Minibinder design against an N-acetyltransferase domain-containing protein

A tryptophan, with its broad aromatic ring, is the most distinctive residue at this site on the target, an N-acetyltransferase domain-containing protein. It lies on a helix beside the target's N-terminal segment. All structures here were computed, and the effect of each change was inferred from those predictions rather than measured.

Target sequence: MTGLSFRTAVAADLPRVVALIADDAIARSRTGEVGPPHEAAFASIDADPHNELVVVELDGEVVGTMQLTVIPGISRNGASRLLVEAVRVDRRLRGQGVGRAMMAWAHAWGVARGCTLAQLTSDKQRADAHRFYRSIGYEQSHEGFKRPLPPR

Starting binder, 93 residues: MATKAPRVRALADYIKELVSNDPDFDLDPDLEDALMAVAEQLMQTFKDDPEAREMLKNFKPNIQELFQEARRRHRGGRGSGGSSAAAAFRLLA

The two are predicted to dock like this:
Amino acid sequence: MTGLSFRTAVAADLPRVVALIADDAIARSRTGEVGPPHEAAFASIDADPHNELVVVELDGEVVGTMQLTVIPGISRNGASRLLVEAVRVDRRLRGQGVGRAMMAWAHAWGVARGCTLAQLTSDKQRADAHRFYRSIGYEQSHEGFKRPLPPR
Amino acid sequence: MATKAPRVRALADYIKELVSNDPDFDLDPDLEDALMAVAEQLMQTFKDDPEAREMLKNFKPNIQELFQEARRRHRGGRGSGGSSAAAAFRLLA
């Protein structure tokens, strides 16, 4: 697919980013409801030099988003890890190579920042996402554990 | 004081691996756009590292030539040669 461009998200992108994350099954809405929690989270990401909310554009429209984090570490001889989160592609464009280009861009972003390992988690029930990540070189080698923390 | 040249070499190695292991990279213009955007970012990121700047001086033109050459070979009926072209190209000065 020709014409993709990548950039850091700005506050004005939040309605579109929220809509992409919600994975809206009905194509009648291209924006999502943005509230104070989203605005506070965006401000925190924007201020964090180890974090970037990225959008991908096609023909002037935001068609994908992802969140990238550099995690410094000591345990692997000072190597940093890249955490890739919230990868979303506009439903109408899925299967057309946008996700693959986003992941290549994310890996290059991490390598430039000293990351030597990329990691992500995916819901156990999303077999199509598991096939995709394996097809681009990820190994499903570990278990994920999640626990809520207060305040709830 | 610490040079970033190892990071530049690691990125070039990643790009070569990505392209060499992808039989369809010449049909993926989104990858070219992504790599061009990364090249711009790297040139800015490493602007104050003279060794990295020298290594990167031809980075964008070399990416462009890689994809142009792959497309020429594809149109000439040599699609099976994409892996060979990727192995031969240079990214760094």

In the starting model, the binder's first helix met target residues H107, A108, V111 and R113, and its second helix reached W105. The connecting loop lay near the target's N-terminus, with binder D22 and D28 forming salt bridges to target R100. Every change below was made in the binder, on the best design so far.

Trial 1. A to G at position 34 altered a second-helix residue that grazed target F6, A101 and W105. We'd expect this variant to bind more weakly than the starting design, and it was dropped. It could not be placed reliably on the target. Glycine may have loosened the helix as well as removing a small hydrophobic contact.

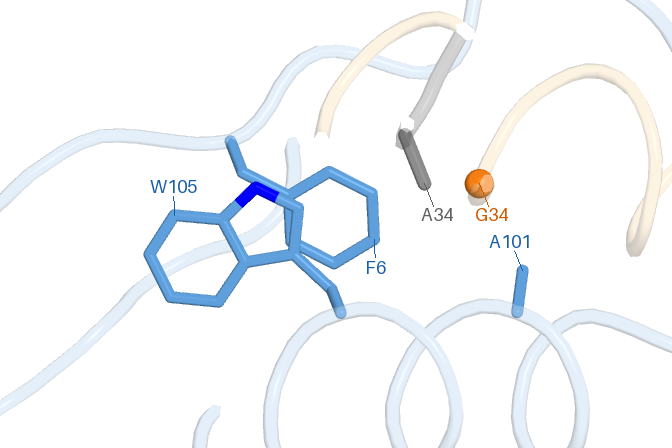
A to G at position 34 near target F6, A101 and W105, with the old side chain gray, the new one orange and target residues blue. In every panel, a dashed line is a polar contact in that particular model; only those that persist from model to model count as bonds in the text.

Trial 2. Y to L at position 14 was paired with V to Y at position 38. Y14, in the first helix, hydrogen-bonded to target H107 and lay against H107 and A108; V38, in the second, rested on W105 and A108. Our model estimated that the pair diminished binding, so neither was kept. The binding geometry was uncertain. Leucine cannot supply the hydrogen bond, and tyrosine may be too bulky at 38, but the effects could not be separated.

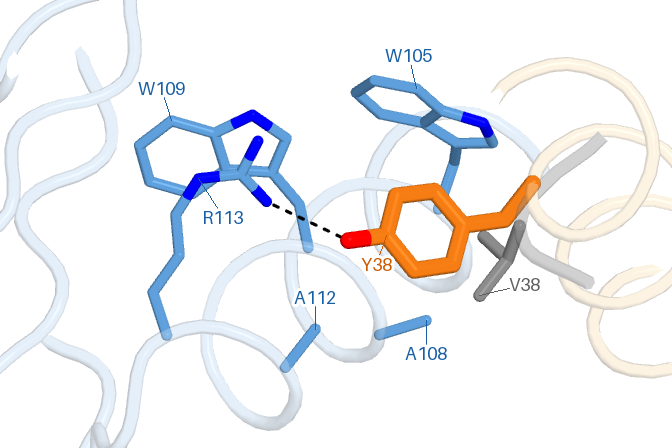
V to Y at position 38, with target W105, A108, W109, A112 and R113.

Trial 3. L to A at position 11 came with Y to E at position 14. These first-helix residues together covered target H107, A108 and V111. In this model, the changes appeared to leave the binder worse at binding, and both were discarded. No dependable arrangement emerged. Shortening the leucine and trading a ring for a charge probably removed too much hydrophobic surface.

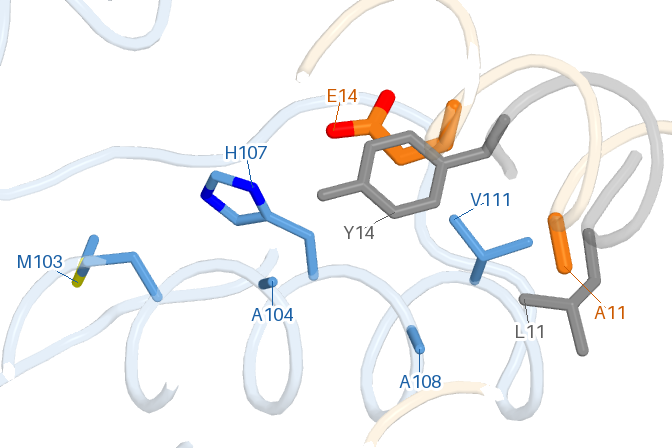
L to A at position 11 and Y to E at position 14, with target H107, A108 and V111.

Trial 4. Y to V at position 14 replaced the partner of target H107, while A to M at position 34 lengthened the side chain near F6, A101 and W105. The predicted association was weaker than for the starting design, which stayed in place. The model gave no trustworthy contacts. Valine lacks tyrosine's reach and hydroxyl, and methionine may have been crowded; either could have been responsible.

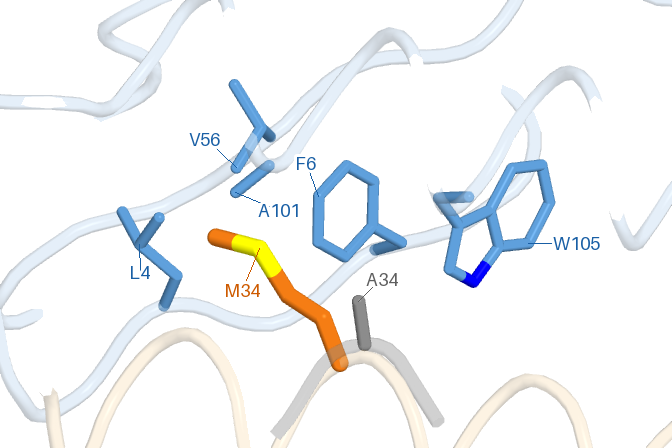
A to M at position 34, overlaid on the earlier design's pose near target F6, A101 and W105.

Trial 5. T to M at position 45 changed a second-helix residue with no consistent target contact. The predicted consequence was roughly preserved binding, and the change was not adopted. The variant's placement was uncertain, so there were no contacts to interpret.

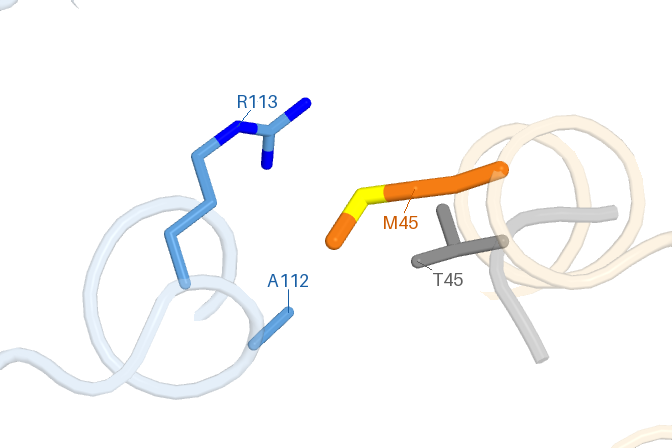
T to M at position 45, with target A112 and R113.

Trial 6. D to F at position 30 replaced a loop aspartate that touched target M1 and hydrogen-bonded to the backbone of M1 and T2. We'd expect much stronger binding from this variant, which became the best design so far. F30 settled against target L4, L58, G97 and V98, and binder D33 gained contact with L4. Burying a ring in this hydrophobic patch was probably worth more than hydrogen bonds to a chain end that is likely flexible.

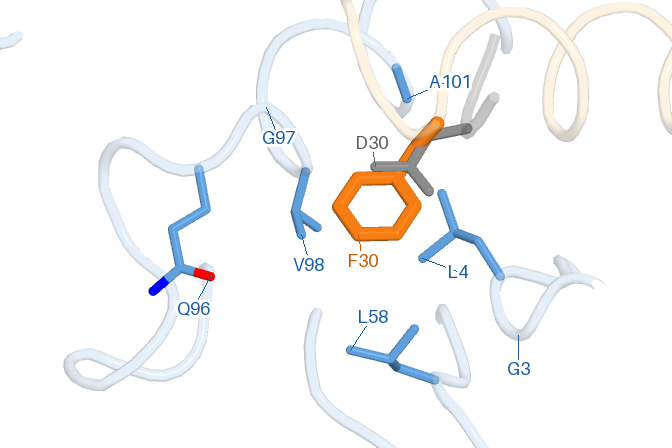
D to F at position 30, with target L4, L58, G97 and V98.

Trial 7. F to A at position 30 was combined with D to S at position 33. F30 occupied the patch around target L4 and V98, while D33, in the second helix, touched T2 and L4 and hydrogen-bonded to T2 and the L4 backbone. Our model estimated that binding was greatly diminished, and the pair was rejected. A30 still touched L4 and made a backbone hydrogen bond with M1, but S33 only brushed L4. Binder P29 picked up M1, which apparently could not offset the lost packing and polar contacts.

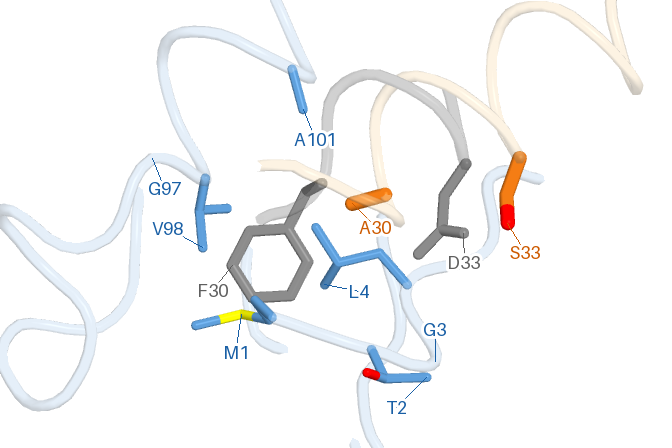
F to A at position 30 and D to S at position 33, with target M1, T2, L4 and V98.

Trial 8. P to Q at position 29 changed a loop residue in faint contact with target Q96. In this model, the binder appeared far worse at binding, so proline stayed. The complex could not be modelled with confidence. So light a contact hardly explains the result; proline's rigid backbone may instead help position neighboring F30.

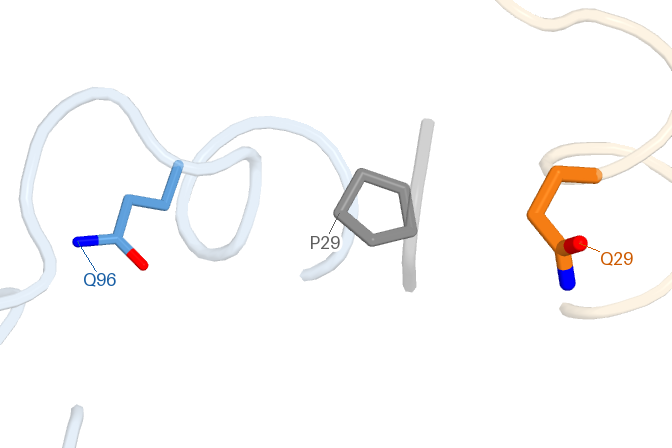
P to Q at position 29, overlaid on the earlier design's pose beside target Q96.

Trial 9. A to R at position 10 accompanied V to I at position 38. A10, in the first helix, just reached target V111, and V38 rested on W105 and A108. The predicted association was much stronger, and both changes joined F30 in the best design so far. R10 lay along V111 and hydrogen-bonded to the C115 backbone, while I38 added A104 to valine's contacts. Binder L11, Y14 and F30 gained target A112, A104 and T2, respectively, although A34 lost F6. Arginine's reach and isoleucine's extra carbon may both have improved the fit, but neither was tested alone.

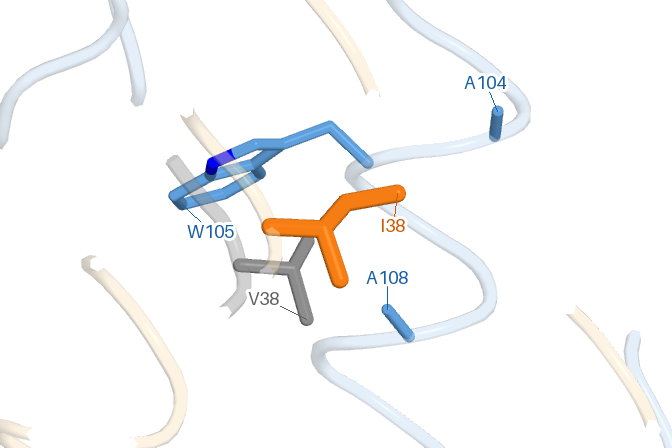
V to I at position 38, with target A104, W105 and A108.

Trial 10. P to S at position 29 came with L to M at position 31. P29 skimmed target T2 and Q96, and L31, early in the second helix, had no regular target partner. The predicted consequence was greatly weakened binding, and neither change was retained. No reliable binding geometry was found. Losing proline's constraint would fit trial 8, though methionine may have contributed.

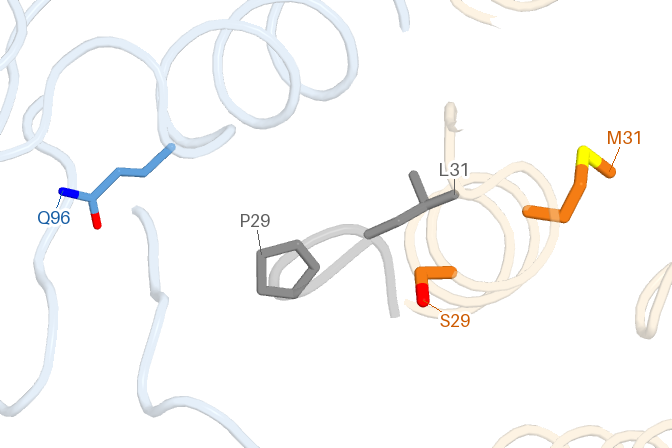
P to S at position 29 and L to M at position 31, overlaid on the earlier design's pose near target Q96.

Trial 11. F to A at position 30, on its own, removed the ring that contacted target T2, L4, L58, Q96, G97 and V98. We'd expect binding far weaker than that of the best design so far, so F30 remained. A30 reached only G97. Binder D33 lost hydrogen bonds to T2 and the L4 backbone, and Y14 lost A104. The ring thus seemed both to fill the patch and to steady other contacts.

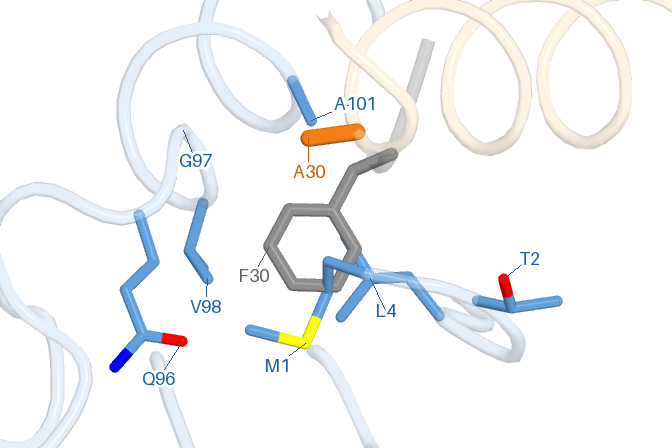
F to A at position 30, with target T2, L4, Q96, G97 and V98.

Trial 12. T to M at position 45 was tried on the current design, where T45 grazed target A112 and R113. Our model estimated that it diminished binding, and it was set aside. M45 leaned on R113 and binder A34 regained F6, but R7 lost G114, Y14 lost A104 and F30 lost T2. The longer side chain may have nudged the binder out of its closer fit, a cost not evident on the starting design.

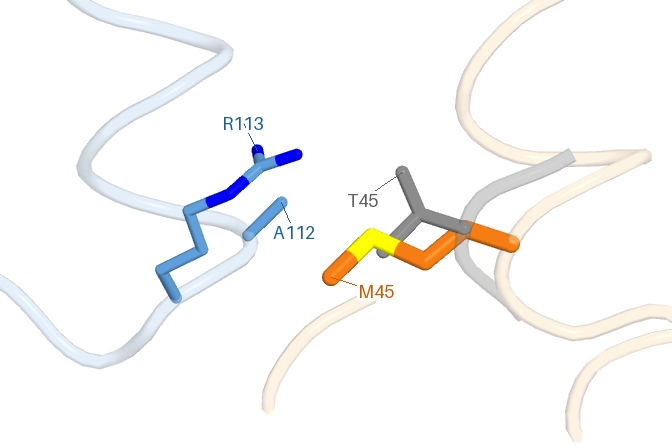
T to M at position 45, beside target A112 and R113.

Trial 13. P to S at position 29, near target T2 and Q96, was paired with Q to M at position 41. Q41, in the second helix, lay against W105 and W109 and hydrogen-bonded to the W109 backbone. In this model, the pair appeared to leave the binder much worse at binding, and it was dropped. Its position on the target was unresolved. Methionine lacks glutamine's hydrogen-bonding amide, but losing proline might have been enough by itself.

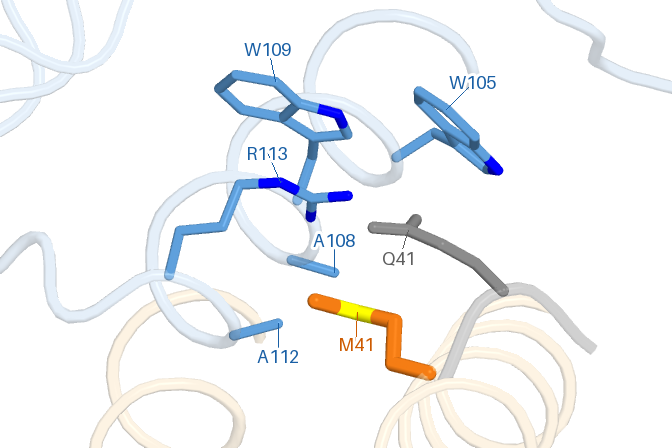
Q to M at position 41, overlaid on the earlier design's pose near target W105 and W109.

Trial 14. F to A at position 30 took the ring from the patch around target L4 and V98, and L to M at position 31 altered its neighbor, which had no lasting target contact. The predicted association was weaker, and the pair was not kept. A30 touched only G97, while M31 reached R100. Binder D33 gained G3 but lost its hydrogen bonds to T2. The decline was milder than in trial 11, so methionine may have partly compensated.

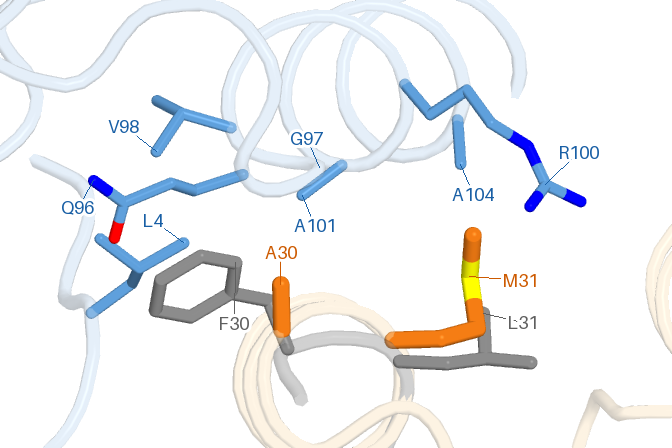
F to A at position 30 and L to M at position 31, with target L4, G97, V98 and R100.

Trial 15. A to S at position 37 added a hydroxyl to a second-helix residue resting on target F6. The predicted consequence was essentially preserved binding, and alanine was retained. S37 kept the contact and hydrogen-bonded to the F6 backbone. Binder Y14, A34 and I38 gained contacts, but L11 lost V111 and A112, and R7 lost its hydrogen bond to the A112 backbone. Gains and losses seem to have cancelled.

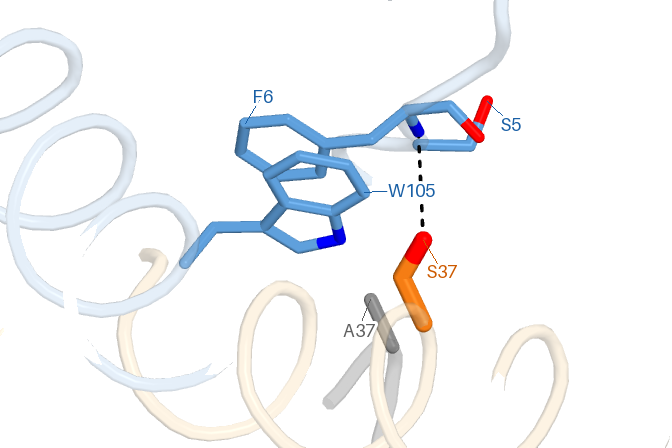
A to S at position 37, with target S5, F6 and W105.

Trial 16. F to A at position 30, in the patch around target L4 and V98, was combined with T to M at position 45, beside A112 and R113. We'd expect much weaker binding, and neither change was carried forward. A30 made only a backbone hydrogen bond with M1, and M45 touched R113. The second helix gained contacts with F6, W109 and A112, while the first lost some with A104, V111 and A112. The vacated patch was probably the main cost, given trial 11.

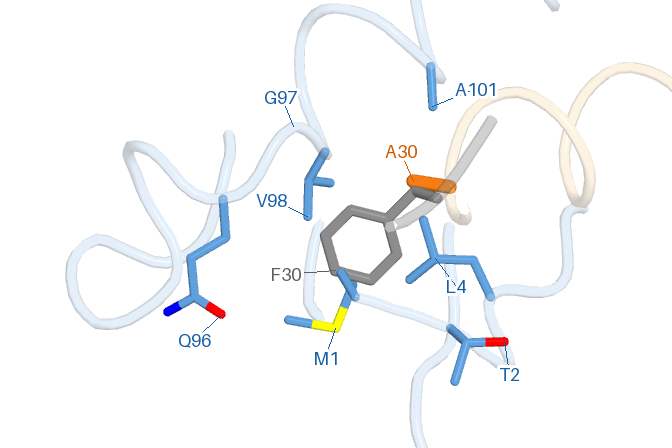
F to A at position 30, with target M1, L4, G97 and V98.

Trial 17. F to A at position 30 and D to S at position 33 were tested on the current design. F30 filled the hydrophobic patch, and D33 hydrogen-bonded to the T2 side chain and the backbone of target T2, G3 and L4. Our model estimated that binding was greatly diminished, and both were rejected. A30 touched M1 and G97 and formed a backbone hydrogen bond with M1. S33 held only L4, including its backbone hydrogen bond, and binder Q41 lost W109. Losing the ring could account for the decline, leaving serine's share uncertain.

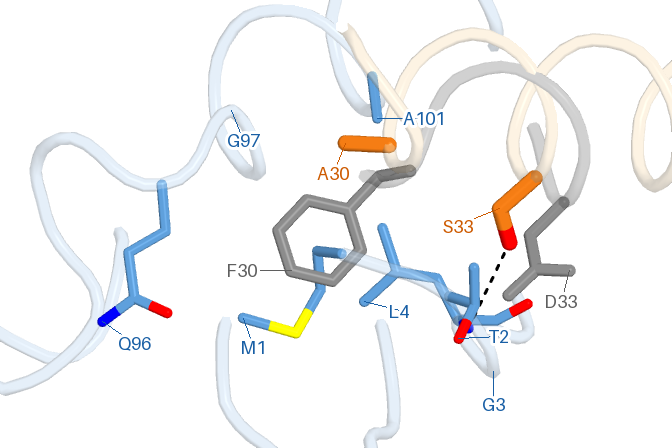
F to A at position 30 and D to S at position 33, with target M1, T2, G3, L4 and G97.

The best design overall came from trial 9 and carried A to R at position 10, D to F at position 30 and V to I at position 38. It was predicted to bind far better than the start, with a confidently modelled interface.

Final binder: MATKAPRVRRLADYIKELVSNDPDFDLDPFLEDALMAIAEQLMQTFKDDPEAREMLKNFKPNIQELFQEARRRHRGGRGSGGSSAAAAFRLLA

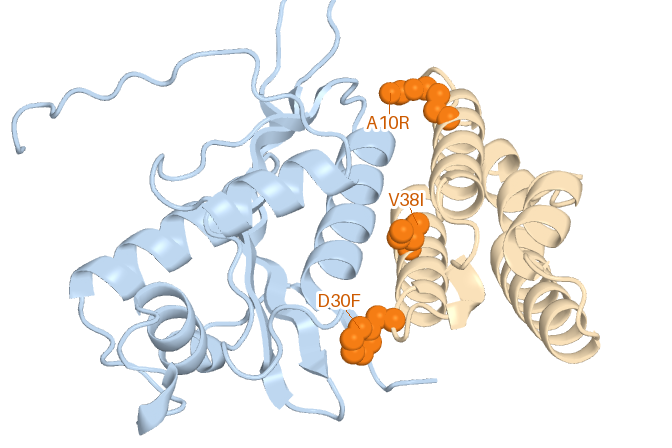
The final complex, with the target pale blue, the binder pale orange and side chains that differ from the start as orange spheres.

The predictions most clearly favor a large hydrophobic side chain, here phenylalanine, at binder position 30, against target L4, L58 and V98. Proline at 29 appears to support it, and aspartate at 33 hydrogen-bonds to the target's N-terminal segment, though it was never changed alone.

Along the target helix, the predictions favor arginine at binder position 10, reaching the C115 backbone, together with isoleucine at 38, against A104, W105 and A108. Leucine at 11 supplies hydrophobic cover, while tyrosine at 14 and glutamine at 41 combine packing with hydrogen bonds to H107 and the W109 backbone; these three were only tested in pairs of changes. Small side chains fit near target F6 and A101, with alanine at 34 and alanine or serine at 37. The models argue against alanine or aspartate at 30, replacing P29 or Y14, glycine at 34, and methionine at 45 in the improved design.